# Mutating a helical minibinder against ribosomal protein uL10

A tryptophan on one helix is the landmark of this site on large ribosomal subunit protein uL10 from Candidatus Bipolaricaulota. Around it lie glutamates, an aspartate-bearing loop and leucine-rich helices. All structures and binding effects described here were computed, not observed.

Target sequence: MPRQEKVAAVEDLRERLSRARAVVIVDYRGLSGPDVTALRRFVRKQGVELRVVKNTLTRIAASEAGLKGFPTNLTGTNALLMGEGDPAVPFRVARECARRYPQLKVKAGVFDDLPVSAEEADWYATLPTREELLGRLAGALAGPIRGLAVALSGVTRKFAVALSEVQKKKGAEG

Starting binder: SDETAKRIFDKLYKKARKKLKKADPKSREEWSKILDSAKKNMKDGPPSLWPAPTYVLMMFLASDD

Predicted structure:
Amino acid sequence: MPRQEKVAAVEDLRERLSRARAVVIVDYRGLSGPDVTALRRFVRKQGVELRVVKNTLTRIAASEAGLKGFPTNLTGTNALLMGEGDPAVPFRVARECARRYPQLKVKAGVFDDLPVSAEEADWYATLPTREELLGRLAGALAGPIRGLAVALSGVTRKFAVALSEVQKKKGAEG
Amino acid sequence: SDETAKRIFDKLYKKARKKLKKADPKSREEWSKILDSAKKNMKDGPPSLWPAPTYVLMMFLASDD
Repeated sequence: MPRQEKVAAVEDLRERLSRARAVVIVDYRGLSGPDVTALRRFVRKQGVELRVVKNTLTRIAASEAGLKGFPTNLTGTNALLMGEGDPAVPFRVARECARRYPQLKVKAGVFDDLPVSAEEADWYATLPTREELLGRLAGALAGPIRGLAVALSGVTRKFAVALSEVQKKKGAEG
Repeated sequence: SDETAKRIFDKLYKKARKKLKKADPKSREEWSKILDSAKKNMKDGPPSLWPAPTYVLMMFLASDD
């Protein structure tokens, strides 16, 4: 039943979007099937999922997932890069995908239900790594900056613990 | 650009403050100091360090705390 298949597809995408910390929307027009396969393999190694999507079903799924910042007027050919870990990663990965395949264009993104423009997505993609930021903060040694370094280390530790618990659960189920 | 960095920080900061109001009192006190520090760094710190306060806000918003 086509209606029943559409309902299932929307629910699957909704569930996946609800787990995503960041989503990047890319136009993949011009990429060959082998190109998309290679990209999918590359992004998976980075903890990111590449999914080619139908615009109307995605609009419904994003709305049901509570992503208020998701574009309501998607047009053309789109794929989603979705990540559950460090929210900067999908943006960095999208930029690397576009570097490897210049026809792939970053159109927009969503971070924690906030809209991200293409310009903002590029800015997120240029963020230094956590380690680089900690190094810059250590070099500054000022009071307010030192407080940020402590916070950055603490937030990352909580994140790492949470990811470890998820991995243990997945391993026990597998 | 500096303008893009400030725009992103302001959006994340506003949302982080809203999230913080829903946190338990212990977390709220601890994170309030961190958010104050992030804002002060954006105001008074050099632009080369602005990614740090923004990244802290991103991690806070992405956390389940």

The 65-residue binder laid helix 1 against target Trp123 and the nearby acidic residues, helix 2 near target Leu148, and helix 3 across a largely nonpolar surface. Each mutant of the binder was compared with the parent sequence, the best design up to that point.

## Leu12→Tyr + Lys15→Asn

Predicted affinity was much lower for this mutant. In helix 1, Leu12 had rested on target Phe111, whereas tyrosine lay against Leu114 and hydrogen-bonded to Tyr124. Neutral, shorter Asn15 lost the lysine's salt bridges to target Asp112 and Asp113, probably a costly exchange.

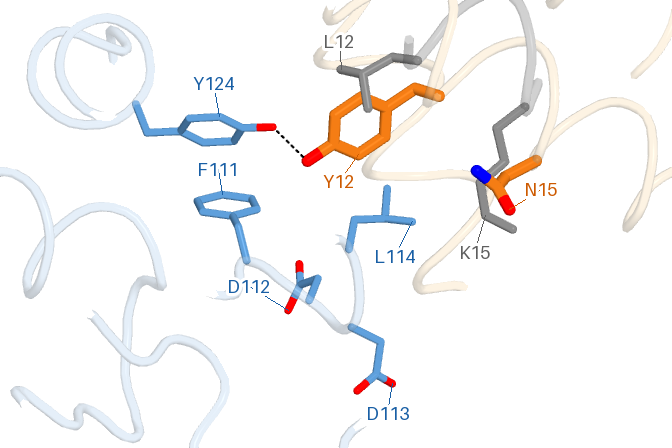
Leu12→Tyr + Lys15→Asn near target Phe111, Asp112, Asp113 and Tyr124, with old side chains gray, new ones orange and target residues blue. Each close-up shows one of several predicted models, with close polar atoms joined by dashes; the description keeps to bonds found in a majority of the models.

## Ala5→Val + Ala62→Lys

This pair lowered predicted affinity. Val5 still touched target Trp123. At the end of helix 3, Lys62 gained a salt bridge to target Asp112 but gave up alanine's backbone hydrogen bond to Arg21 and its contact with Pro87.

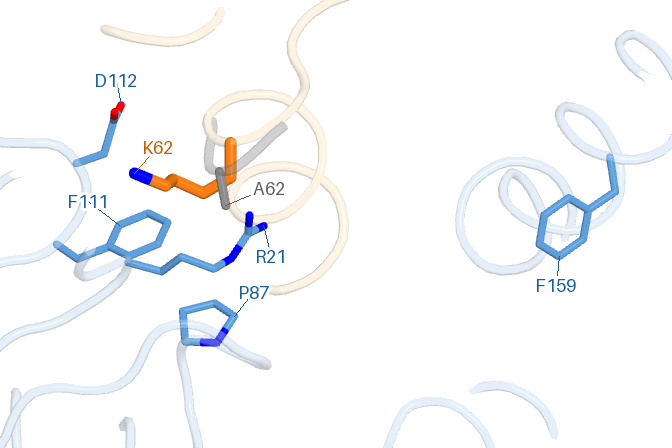
Ala62→Lys beside target Arg21, Pro87 and Asp112.

## Lys11→Met + Phe60→Leu

Predicted affinity fell sharply, and no reliable binding mode emerged. Lys11 had paired with target Glu120 and hydrogen-bonded to the Pro115 backbone, roles methionine cannot fill. Phe60 had no consistent target contact, although it may have supported the binder's fold.

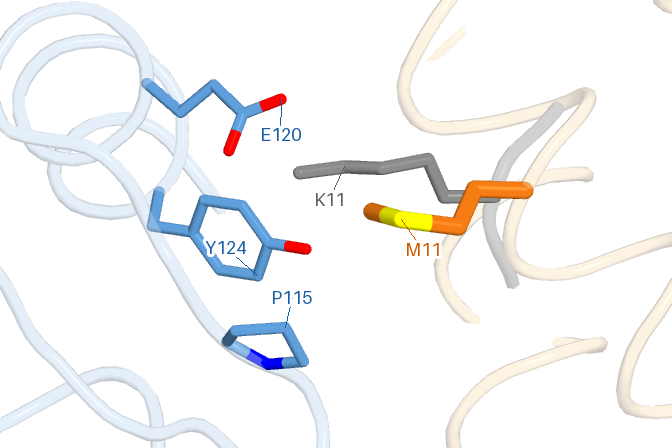
Lys11→Met near target Pro115 and Glu120.

## Lys15→Val + Ala52→Lys

The mutant had far lower predicted affinity and could not be placed with confidence. Valine removed the charge facing target Asp112 and Asp113. Lysine put a long, charged chain where helix 3's Ala52 had met target Leu137. Either could have been disruptive.

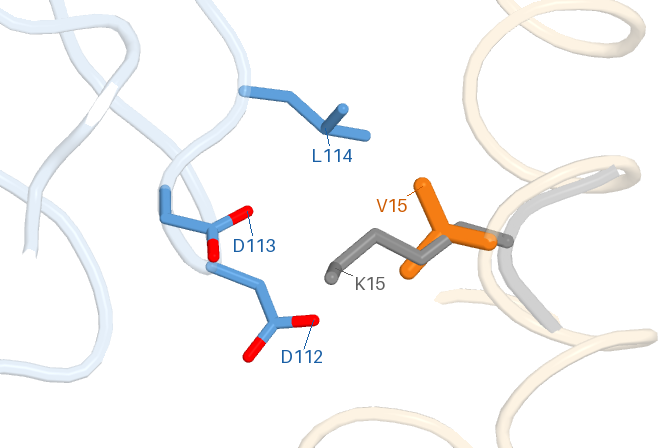
Lys15→Val, superimposed on the parent's pose, near target Asp112, Asp113 and Leu114.

## Ser1→Ile + Asp65→Trp

Changing both termini gave lower predicted affinity. Position 1 only grazed target Trp123 before and after, and neither residue at 65 held the target. Binder Lys15 lost its bridge to target Asp113, but the local contacts offered no clear explanation.

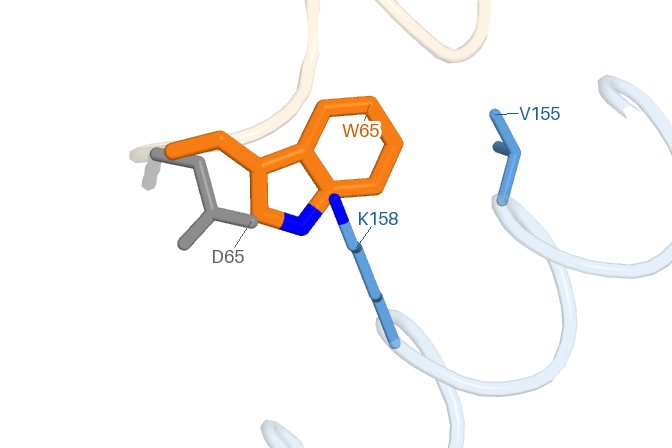
Asp65→Trp with target Val155 and Lys158.

## Ser63→Asn + Asp64→Asn

Predicted affinity was essentially unchanged. In the binder's tail, Ser63 had brushed target Phe159 and Asp64 had paired with Arg21. Neither asparagine kept a lasting contact, suggesting that this peripheral salt bridge contributed little.

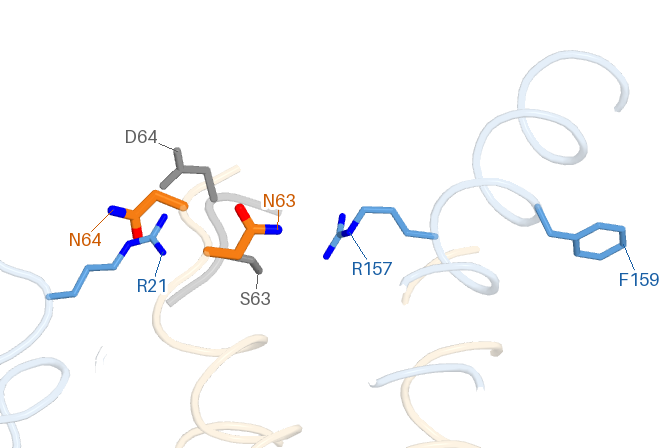
Ser63→Asn + Asp64→Asn near target Arg21 and Phe159.

## Lys15→Arg + Thr54→Val

Predicted affinity was higher, and this mutant became the parent sequence. Arg15 kept the bridges to target Asp112 and Asp113, and added a hydrogen bond to the Asp112 backbone, as its broad guanidinium group allows. In helix 3, Val54 met target Trp123 as threonine had, with a methyl replacing the hydroxyl. Both changes plausibly helped.

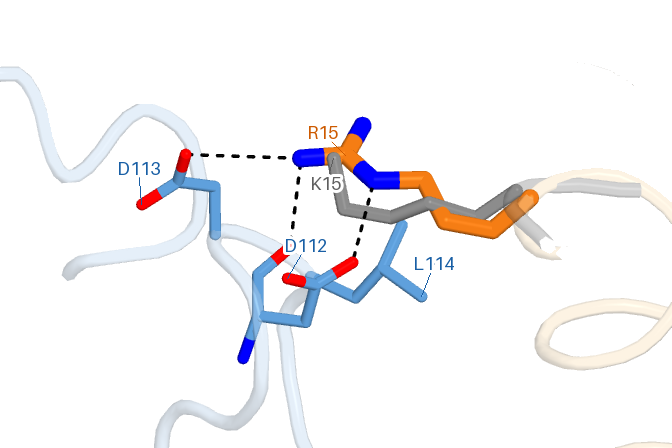
Lys15→Arg beside target Asp112, Asp113 and Leu114.

## Leu12→Met + Arg15→Ala

A large drop in predicted affinity followed. Met12 retained target Phe111 and also reached Tyr124. Ala15 touched only target Leu114, leaving the acidic loop without the arginine's charge or hydrogen bond, which seemed the likelier cause.

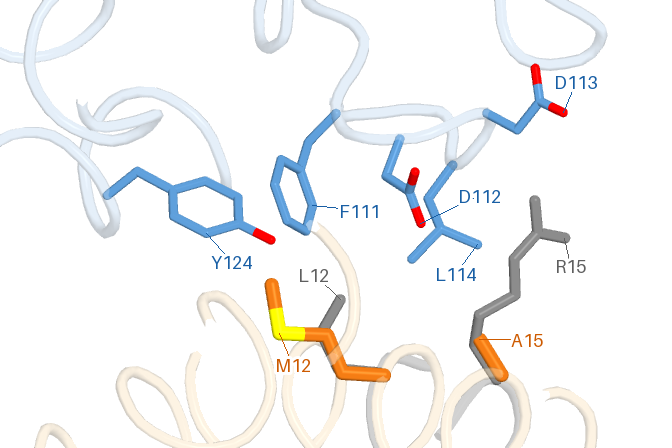
Leu12→Met + Arg15→Ala near target Phe111, Asp112, Leu114 and Tyr124.

## Ile8→Val + Leu49→Asn

These mutations left predicted affinity about level, and the parent was retained. The smaller Val8 in helix 1 still lay against target Glu120, Trp123 and Tyr124. Early in helix 3, Asn49 gave up leucine's contact with target Arg136 and only skimmed Ile145.

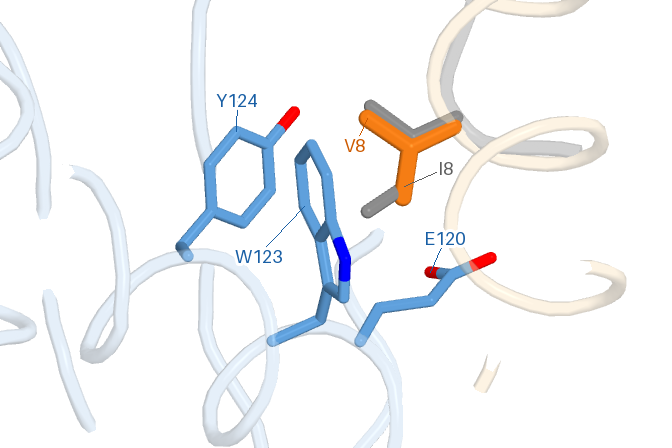
Ile8→Val against target Glu120, Trp123 and Tyr124.

## Tyr55→Phe + Leu61→Phe

Predicted affinity was lower with these helix 3 mutations. Phe55 still met target Leu133 and Leu152, but lacked the hydroxyl that had bonded to Asp86. Phe61 kept leucine's partners, target Phe111 and Asp112, while binder Arg15 lost its backbone bond to Asp112. Either missing bond may have mattered.

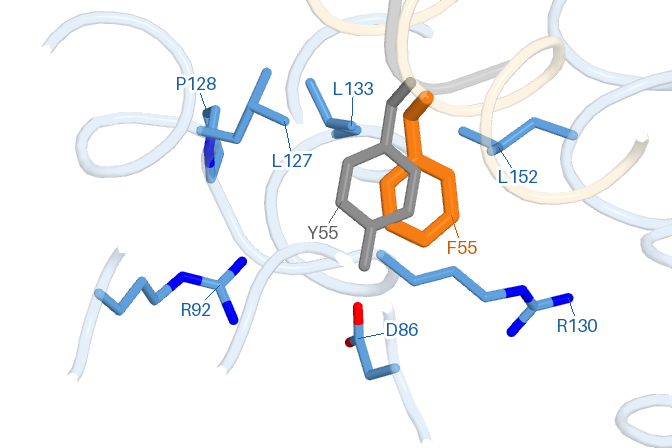
Tyr55→Phe among target Asp86, Arg130, Leu133 and Leu152.

## Leu12→Phe + Ala52→Ser

This combination had much lower predicted affinity, and the binder shifted. Like tyrosine earlier, Phe12 left target Phe111 for Leu114 and Tyr124, suggesting that a ring did not fit leucine's place. Polar Ser52 lost target Leu137, and the start of helix 3 released target Arg136 and Pro128.

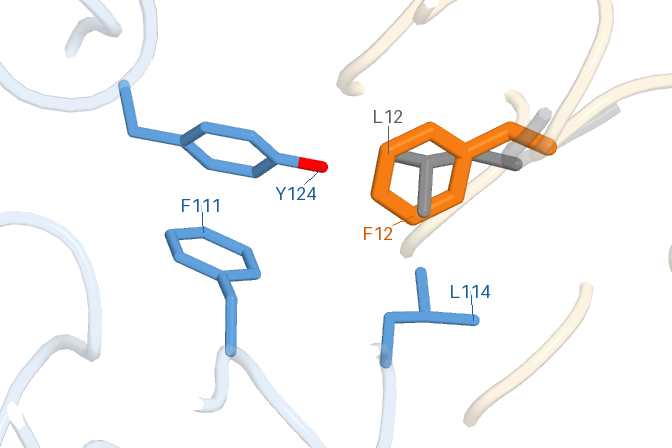
Leu12→Phe near target Phe111, Leu114 and Tyr124.

## Ala38→Leu + Ala62→Val

No appreciable change in affinity was predicted. In helix 2, Leu38 merely grazed target Leu148, as alanine had. Val62 traded a backbone bond to target Arg21 and contact with Pro87 for packing against Arg21 and Phe111. Neither mutation was kept.

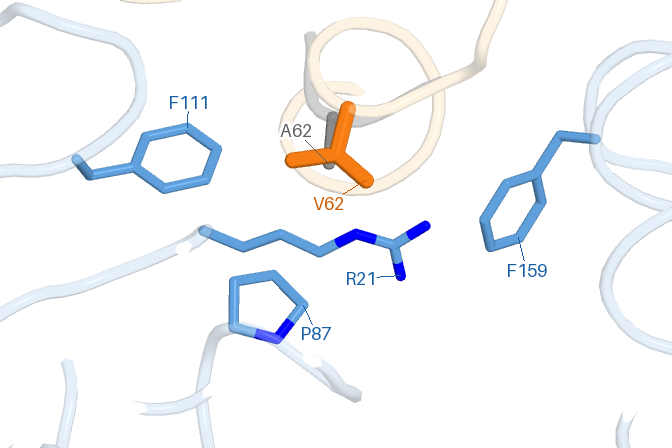
Ala62→Val near target Arg21, Pro87 and Phe111.

## Ala38→Leu + Asn41→Tyr

Predicted affinity again matched the parent's. Leu38 now settled on target Leu148, and Tyr41, also in helix 2, extended asparagine's Leu148 contact to Ile145. Binder Lys11 lost its bond to the target Pro115 backbone. The extra packing brought no net gain, so the parent stayed.

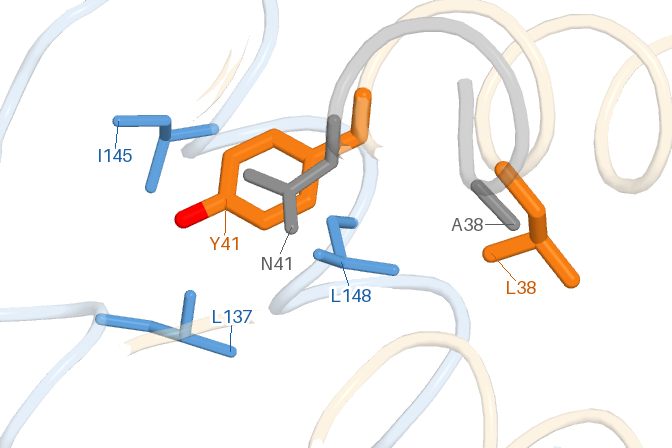
Ala38→Leu + Asn41→Tyr beside target Leu137, Ile145 and Leu148.

## Thr4→Lys + Ala52→Trp

Predicted affinity was far lower, with no dependable model of the complex. Thr4, early in helix 1, had hydrogen-bonded to target Glu119 and touched Glu120 and Trp123. Tryptophan at 52 probably needed more room than alanine's place against target Leu137 offered.

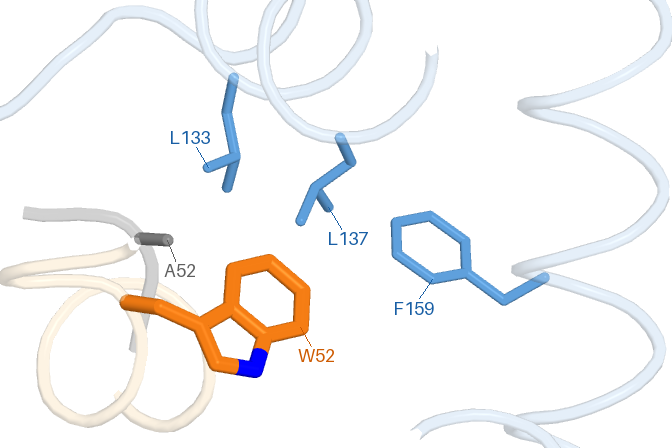
Ala52→Trp with target Leu133 and Leu137.

## Thr4→Lys + Ser37→Asn

This mutant also had lower predicted affinity. Despite its charge, Lys4 formed no bridge to the target glutamates and kept only Trp123. In helix 2, Asn37 lost serine's hydrogen bond to the target Pro144 backbone. Because Lys4 caused no collapse here, Trp52 was the likelier source of the preceding one.

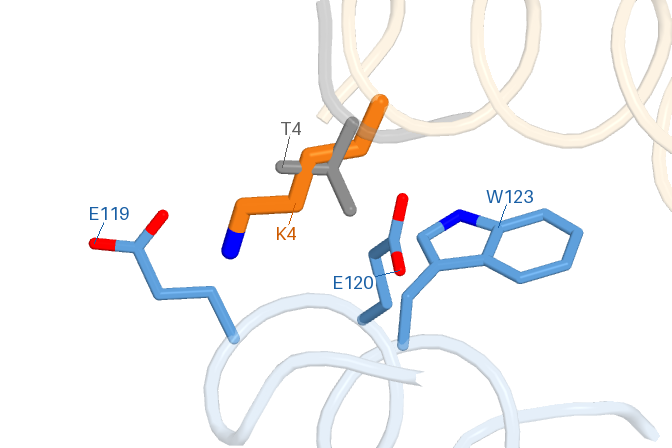
Thr4→Lys near target Glu119, Glu120 and Trp123.

## Leu49→Thr + Met59→Lys

Predicted affinity hardly moved, and the parent stood. Thr49 lost leucine's contact with target Arg136. In helix 3, Met59 had only brushed target Arg130, and lysine brought a like charge close to it without an evident net penalty.

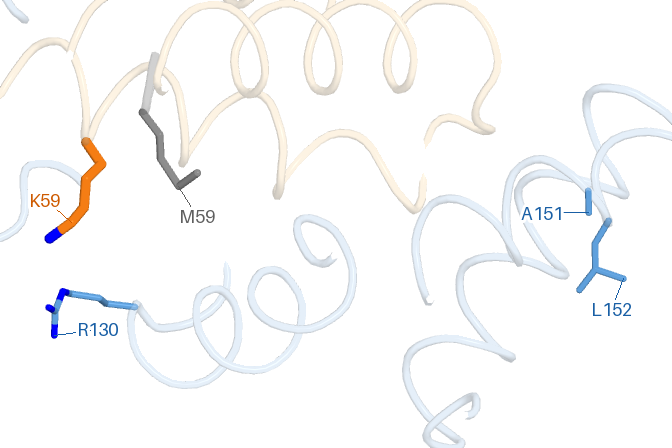
Met59→Lys near target Arg130, Ala151 and Leu152.

## Asn41→Leu + Met59→Gln

Predicted affinity rose, and both mutations were kept. Nonpolar Leu41 covered target Ile145 as well as Leu148, while the amide of Gln59 gained a hydrogen bond to target Asp86. Tyrosine at 41 had reached the same residues without benefit, so that coverage alone may not explain the gain. The two mutations were never separated.

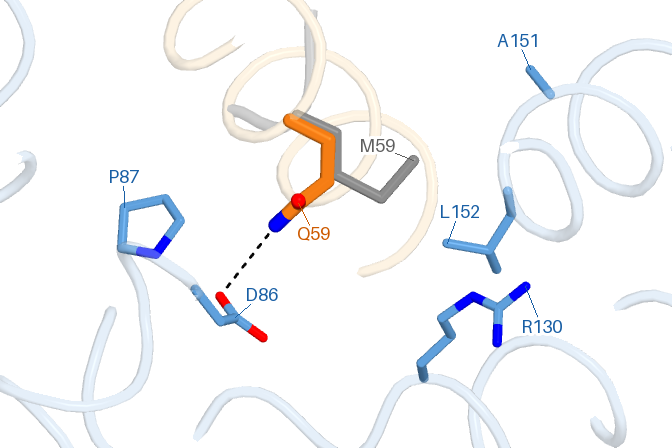
Met59→Gln beside target Asp86, Pro87 and Arg130.

## What the target wants from a binder

The best design carried Lys15→Arg + Asn41→Leu + Thr54→Val + Met59→Gln. Its interface was modelled with confidence, and its predicted affinity was far higher than at the start.

Final binder: SDETAKRIFDKLYKRARKKLKKADPKSREEWSKILDSAKKLMKDGPPSLWPAPVYVLMQFLASDD

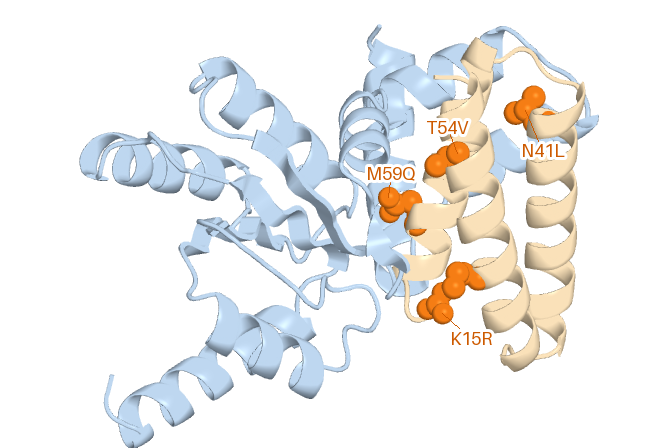
The final complex, with the target pale blue, the binder pale orange and side chains that differ from the start as orange spheres.

Because mutations came in pairs, preferences at single positions remain inferences. In helix 1, the predictions favor a positive charge at 15, preferably arginine, facing target Asp112 and Asp113. They also favor Lys11 against target Glu120, Thr4 bonding to target Glu119, and leucine at 12 on target Phe111.

The modelled nonpolar contacts call for aliphatic side chains: binder Ile8 and Val54 on target Trp123, Leu41 on target Ile145 and Leu148, and a small Ala52 against target Leu137. Binder Met58, never varied, covered target Pro87, Phe111 and Tyr124. Target Asp86 appears best served by hydrogen-bond donors, binder Tyr55 and Gln59.

Binder positions 38, 49, 63 and 64 seemed tolerant. The predictions argue against removing the charge at 11 or 15, placing an aromatic ring at 12, or putting a bulky or polar side chain at 52.